Interviewer: The target is a bacterial Rrf2 family transcriptional regulator: MFKLSTKGRYAVRAMYEIAKAYPNGVTLEEISASQNISRVYLAQILNRLRQSRLIKSSRGPGGGYVLRKHPDEVSLYEILEPLEGPGCIASCIDPGEGCEDVEECVAYPIWKKIGQYIECLLRQVKLGDLLRVETEKDKKKLVETITAGCC

The starting minibinder is: SNYIEVYEDKDGNLVVEKKGSTEGLSKEAPVKIFRKAKKAYPGLIVSVYLLDPEFVRIEIGDDKDDVDQVYVPPEAADYTPEELKAKIEEEINN

This is the structural model for those sequences.
């Protein structure tokens, strides 16, 4: 079934902490403590996200990670794609991984459509949306909003 | 906060700075790691920090305001520059 890797899940949690501090920075040590992610593993994740130009880290022990743009401009898709790759329902729908029998596959259009919806949903959720969630009612409203945006 | 910092100043001189209480922290490992990292990445800005006895943090980038952070054990002081480069690349790309 579909599932995010540990790296993907931790990346979203780390970016949430970084977004909470925007426009200020937050240190790796602070994120590690807040999210209970080891410093080595967290550094690996954040280096990948820095290379994707979502965050930057200033030199020095007091330097921290900061978002390069407003939390409302950073989607879950942008966070997850560098770590998980493009949608992965089946290899036949991945770029460069296509099956030679795609023209004959009756299910291919279904897998492609499901993948497009997953991508659309991930693109609709912004870090800013997560920052505004305080109650279960807020969670329900967020889900309804992103679903409407993909129809 | 308490740390040992190792970097190269504008004139190319090795600088070792100790901030706060650094009892129980030795500069030997971070200095060795700095020299080897600088050999491995001669065109980049390199800084090394020892914040506690468990890990040495290596900061590498072409911009002091945008660096990778790599954590290695102090035993990395015994790596060759090539071994250290391989470890850094593994951590950056993992």
């Amino acid at each position: 079934m579909f599932k995010l890797s540990t790296k993907g899940r931790y990346a979203v949690r780390a970016m949430y902490e970084i977004a909470k501090a925007y426009p200020n920075g937050v240190t790796l040590e602070e994120i590690s403590a807040s999210q209970n992610i080891s410093r080595v593993y967290l550094a690996q994740i954040l280096n990948r996200l820095r290379q994707s130009r979502l965050i930057k880290s200033s030199r020095g022990p007091g330097g921290g990670y900061v978002l390069r743009k407003h939390p409302d401009e950073v989607s879950l898709y942008e966070i997850l794609e560098p770590l998980e790759g493009p949608g992965c329902i089946a290899s036949c729908i991945d770029p460069g991984e296509g099956c030679e029998d795609v023209e004959e596959c009756v299910a291919y259009p279904i897998w492609k459509k499901i993948g497009q919806y997953i991508e659309c949903l991930l693109r609709q959720v912004k870090l800013g949306d997560l920052l505004r969630v305080e109650t279960e009612k807020d969670k329900k409203k967020l889900v309804e909003t992103i679903t409407a945006g993909c129809c | 906060s308490n740390y040992i910092e190792v970097y190269e100043d504008k004139d190319g001189n090795l600088v070792v700075e100790k901030k706060g209480s650094t009892e129980g922290l030795s500069k030997e490992a971070p200095v060795k790691i700095f020299r080897k990292a600088k050999k491995a990445y001669p065109g980049l800005i390199v800084s090394v920090y020892l914040l506690d006895p468990e890990f040495v943090r290596i900061e590498i980038g072409d911009d002091k305001d945008d660096v990778d952070q790599v954590y290695v054990p102090p035993e990395a002081a015994d790596y060759t520059p090539e071994e250290l480069k391989a470890k850094i690349e593994e951590e950056i790309n993992n």

Designer: Nothing here has been assayed; all structures and effects on binding are a model's predictions.

Interviewer: How does binding shift, if at all, with E54→L + E59→Y + D66→A?

Designer: It is predicted to shift downward. Binder loop residues E54 and D66 give up their salt bridges, E54 to target R39 and D66 to target R50 and R68. Y59 keeps the glutamate's hydrogen bond, so the lost charges are the likelier cost.

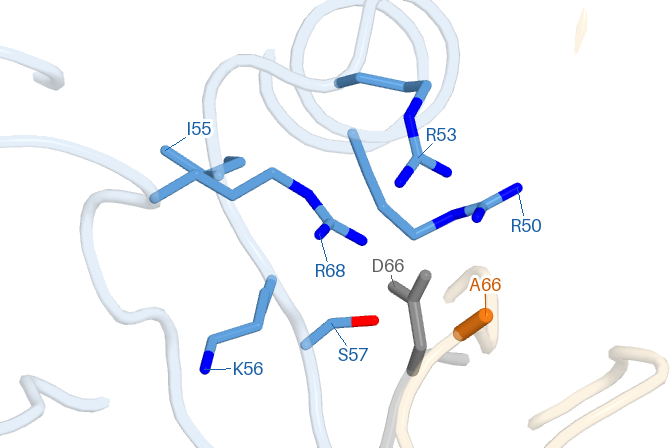
D66→A near target R50, K56 and R68, with the old side chain gray, the new one orange and target residues blue. These views use one predicted model apiece and draw its polar contacts as dashes; a bond that most other predictions lack is treated as absent in the text.

Interviewer: Will S47→D + E59→W + D68→F let the binder engage the target more strongly?

Designer: No, less strongly, by prediction. D47 gains a salt bridge to target R59, and W59 lies against target S58 and R59. But F68 cannot replace the aspartate's salt bridge to target R50, and binder R57 loses its pairing with target E29.

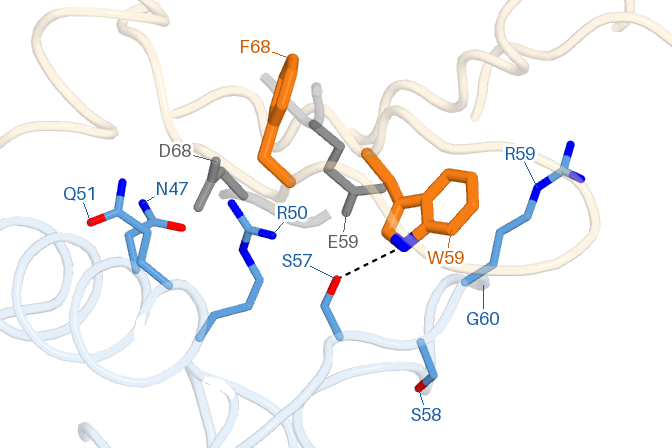
E59→W and D68→F among target N47, R50 and S57 to G60.

Interviewer: Does F55→M + E59→W + K64→D undermine what the reference does well?

Designer: Yes, the model says it does. D64 pairs with target R59, but M55 only grazes target V40, where the phenylalanine rested, and W59 drops the hydrogen bond to the target's G60 backbone. The effects can't be separated here.

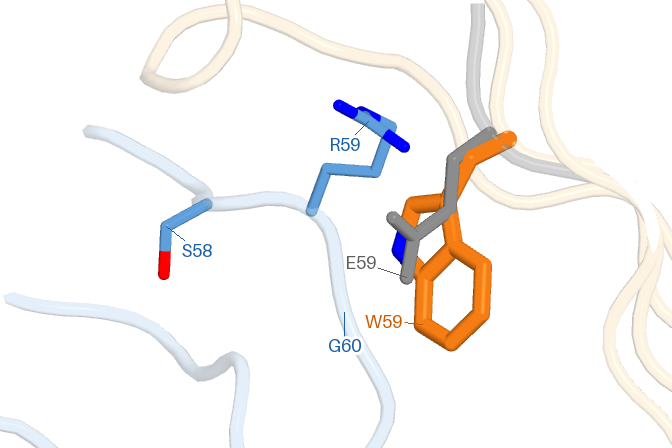
E59→W beside target S58, R59 and G60.

Interviewer: Is S47→T + D52→P + D65→N a stronger or weaker binder than the reference?

Designer: Weaker, as modelled. T47 still hydrogen-bonds to target R59, and position 65 stays marginal. Proline removes the D52 salt bridge to target R39 and constrains the loop, which may explain the decline.

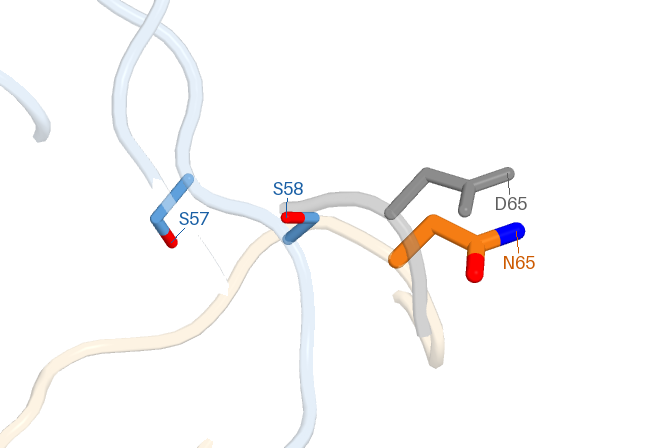
D65→N near target S57 and S58.

Interviewer: Imagine a mutant differing only by Y49→H. How would its affinity compare?

Designer: Its predicted affinity is lower. From the binder's third strand, either ring rests against target G60 and P61, but the shorter histidine misses the tyrosine's hydrogen bond to the G60 backbone.

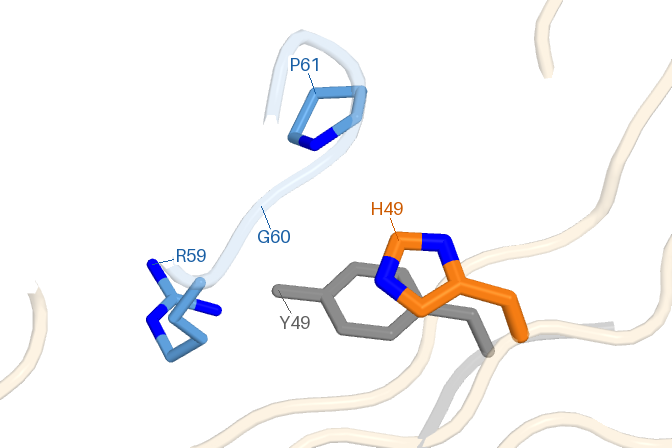
Y49→H beside target R59, G60 and P61.

Interviewer: True or false: Y49→H + D66→L + D68→N strengthens binding.

Designer: False; predicted binding gets much weaker, and the model cannot place the binder reliably. Both aspartates paired with target R50, so neutralizing them together plausibly removes an anchor, though there are no dependable new contacts to examine.

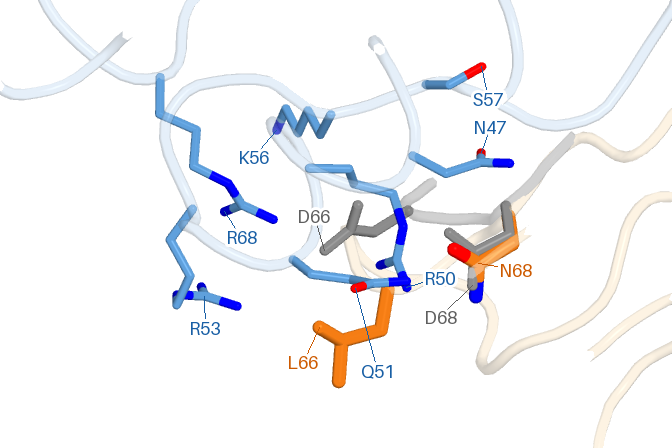
D66→L and D68→N, laid onto the reference's pose, near target N47, R50, K56 and R68.

Interviewer: Which way does binding move with K64→D alone?

Designer: Upward in the prediction, making this the new reference. The loop residue loses its backbone hydrogen bond to target R59, while binder I45 picks one up. D64 itself hardly meets that arginine, so the benefit may come from replacing a positive charge with a negative one near a basic patch.

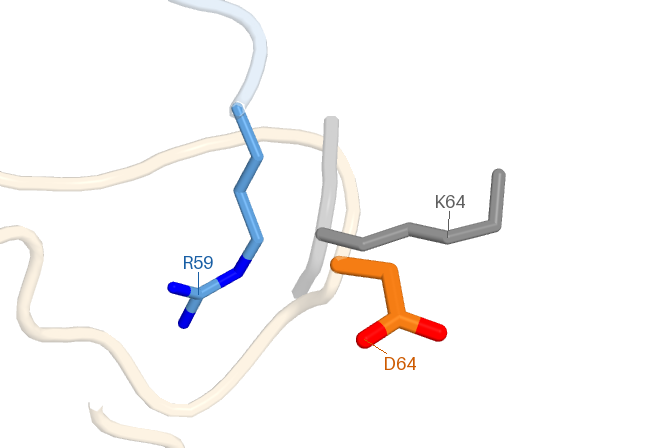
K64→D near target R59.

Interviewer: Will Y49→P + R57→F + I92→V make it engage more strongly?

Designer: No, far less strongly, the model predicts. F57 touches target P61 but forfeits the arginine's salt bridge to target E29 and hydrogen bond to G60. P49 loses most of the ring's contact, and proline suits strands poorly. V92 keeps its backbone bond to target Q51.

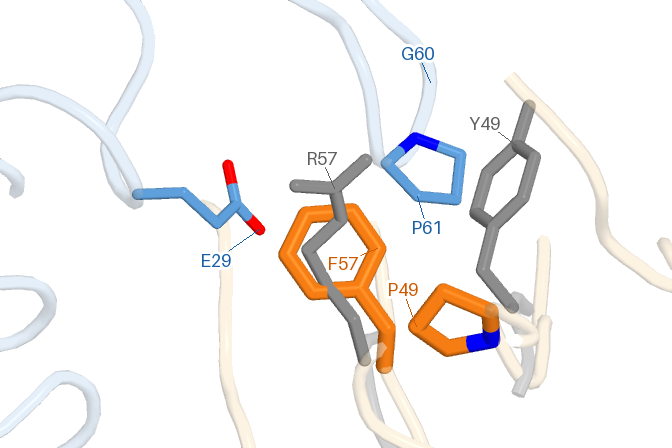
R57→F and Y49→P around target E29, G60 and P61.

Interviewer: Does E59→W by itself undermine the reference?

Designer: Yes, and badly, by prediction. The tryptophan on the fourth strand lies against target S58 and R59, but both it and binder R57 are left without hydrogen bonds to target G60. In these surroundings, its bulk seems to disturb the fit.

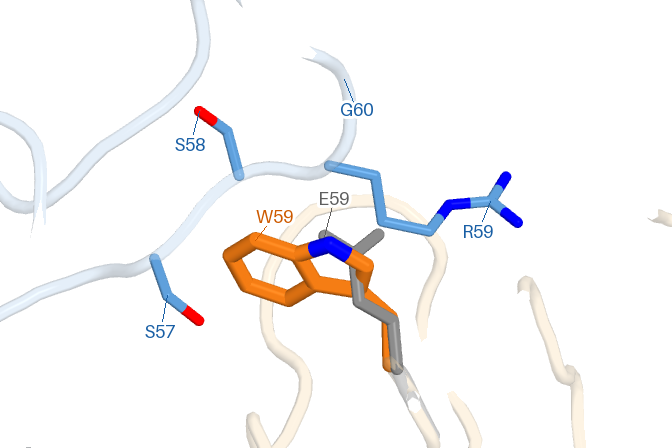
E59→W beside target S57 to G60.

Interviewer: Is I45→T stronger or weaker?

Designer: Predicted weaker. Threonine still touches target R59 from the third strand but loses the backbone hydrogen bond to it. Other binder residues gain bonds to that arginine, so the contacts give no clear explanation.

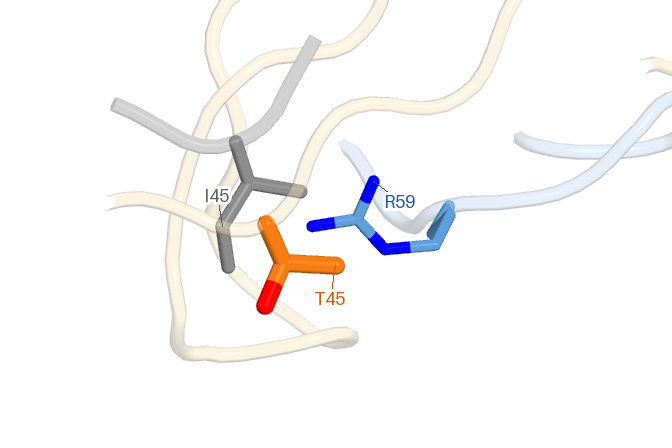
I45→T beside target R59.

Interviewer: Suppose the only difference is V67→E. How does affinity compare?

Designer: It is computed to be lower. This loop position keeps its backbone bonds to target R50 and S57 and its contact with R59. The new charge finds no salt bridge, but the contacts don't account for the drop.

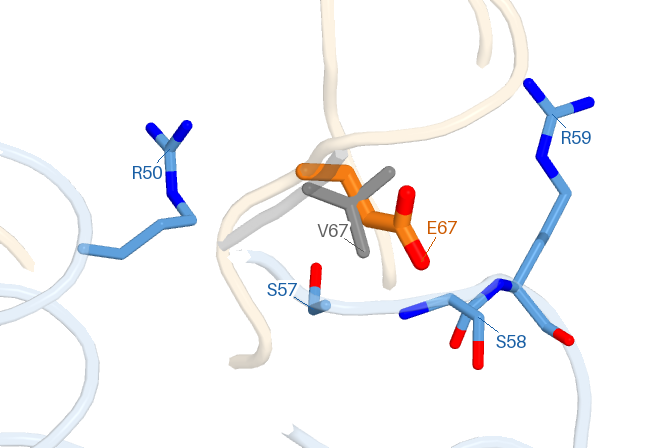
V67→E among target R50 and S57 to R59.

Interviewer: True or false: Y71→Q improves binding.

Designer: False; modelled binding falls sharply. On the fifth strand, the tyrosine nestles among target L28, R39 and A43 and hydrogen-bonds to E29. Glutamine only brushes them, apparently lacking the ring's breadth and reach.

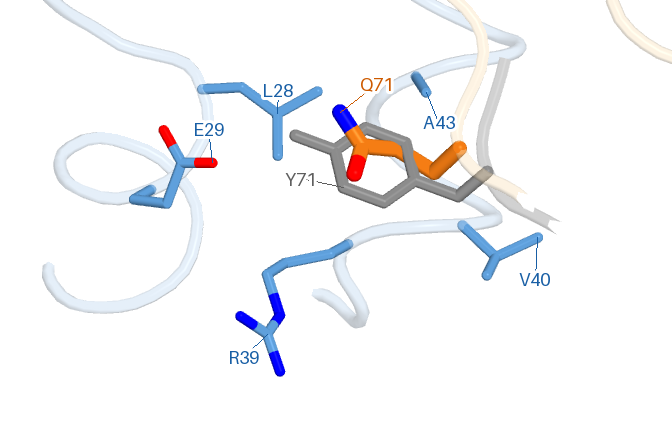
Y71→Q among target L28, E29, R39, V40 and A43.

Interviewer: What shift comes with Y49→H + E59→W + V67→G?

Designer: A predicted shift upward, and all three carry into the new reference. H49 keeps the contact with target G60 and P61. W59 now hydrogen-bonds to target S57 and S58, while G67 retains backbone bonds to target R50 and S57. Y49→H and E59→W each hurt alone in earlier references. Perhaps removing the valine side chain makes room for tryptophan, but no mutant isolates V67→G.

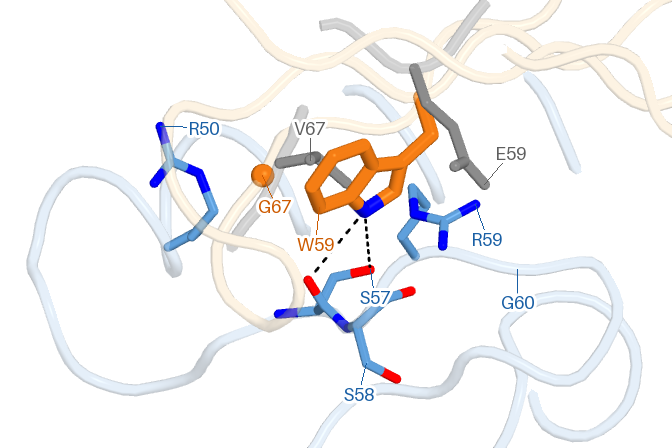
E59→W and V67→G beside target R50 and S57 to G60.

Interviewer: Will S47→D tighten the engagement?

Designer: No, it is expected to bind about as strongly, so the reference stays. The aspartate adds a salt bridge to target R59 and a hydrogen bond to G60, but binder E5 and R57 lose those same interactions, respectively. It looks like an even trade.

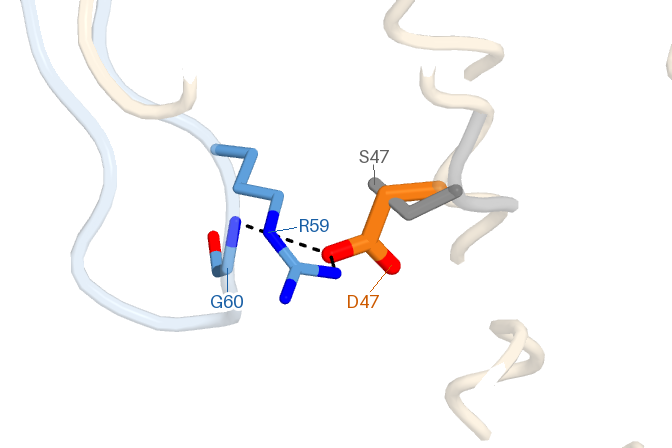
S47→D beside target R59 and G60.

Interviewer: Does S47→D + L51→F + Q69→M undermine the reference?

Designer: No, it is predicted to build on it, and becomes the new reference. D47 hydrogen-bonds to target G60, while F51 has less contact with target E29 than leucine had. M69 trades contacts with target S57 and Y65 for a hydrophobic one with L28, keeping its backbone bond to N47. That trade may be the gain, though it isn't isolated.

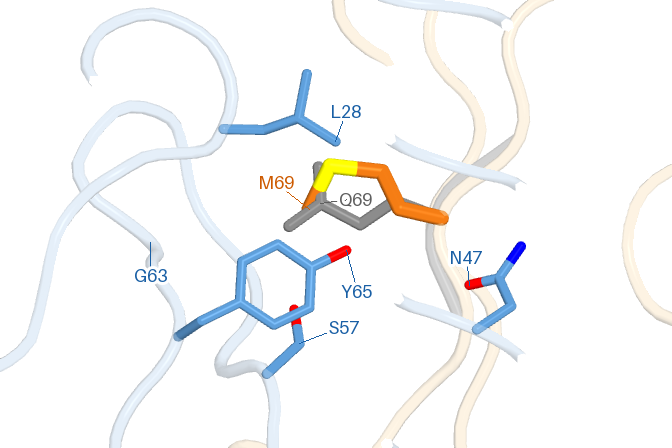
Q69→M among target L28, N47, S57 and Y65.

Interviewer: Is S1→E + G67→I + M69→Q stronger or weaker?

Designer: Much weaker by prediction, with no trustworthy binding arrangement. Binder S1 had no lasting contact, and Q69 was tolerated earlier. That casts suspicion on isoleucine, which may crowd W59 where the binder meets target S57.

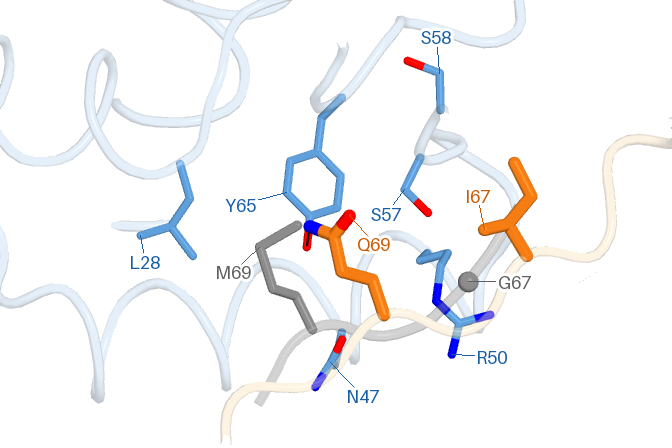
M69→Q and G67→I near target L28, N47, R50 and S57.

Interviewer: Picture Y71→S as the sole change. What happens to affinity?

Designer: The predicted affinity is far lower. Serine leaves the site at target L28, E29, R39 and A43 vacant, just skimming V40, and binder E54 loses its salt bridge to R39. As with glutamine, a smaller polar group seems unable to stand in for tyrosine.

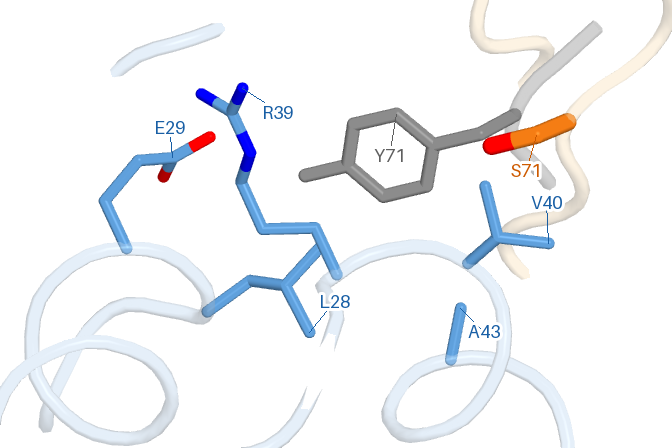
Y71→S among target L28, E29, R39, V40 and A43.

Interviewer: True or false: R35→K strengthens binding.

Designer: False; predicted binding is essentially unchanged, and the reference stays. The position is on the binder's first helix, where neither side chain makes lasting contact with the target.

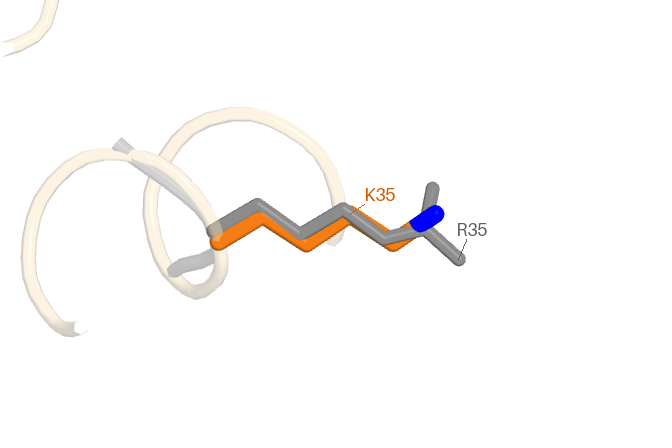
R35→K, with no target residue close enough to draw.

Interviewer: Which design comes out best overall?

Designer: The one carrying S47→D + Y49→H + L51→F + E59→W + K64→D + V67→G + Q69→M. It is predicted to bind far better than the start, with a confidently modelled interface.

Its sequence is: SNYIEVYEDKDGNLVVEKKGSTEGLSKEAPVKIFRKAKKAYPGLIVDVHLFDPEFVRIWIGDDDDDGDMVYVPPEAADYTPEELKAKIEEEINN

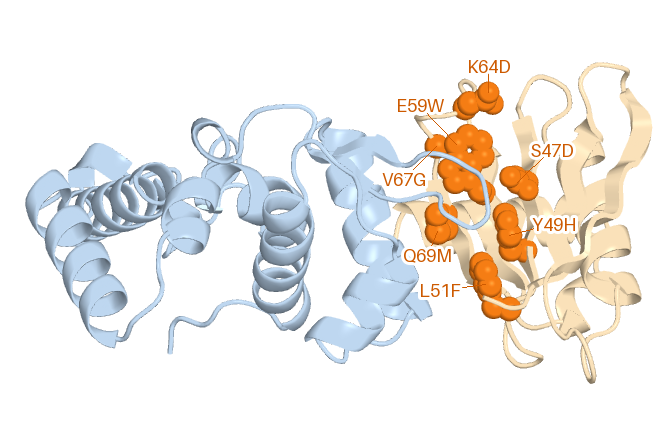
The final complex, with the target pale blue, the binder pale orange and side chains that differ from the start as orange spheres.

Interviewer: What does this target want from a binder?

Designer: The predictions favor acidic side chains facing its basic residues: binder D52 and E54 at target R39, D66 and D68 at R50, and D64 near R59. They favor tyrosine at binder position 71, among target L28, E29, R39 and A43, with hydrophobic M69 also reaching L28. Binder R57 supplies the positive partner for target E29, and a ring at position 49 covers target G60 and P61.

Along target S57 to R59, they favor binder W59 in combination with G67, whose backbone does the bonding. They argue against adding that tryptophan alone, putting a bulky residue at 67 alongside it, shrinking Y71, or stripping away the charges that pair with the target's arginines.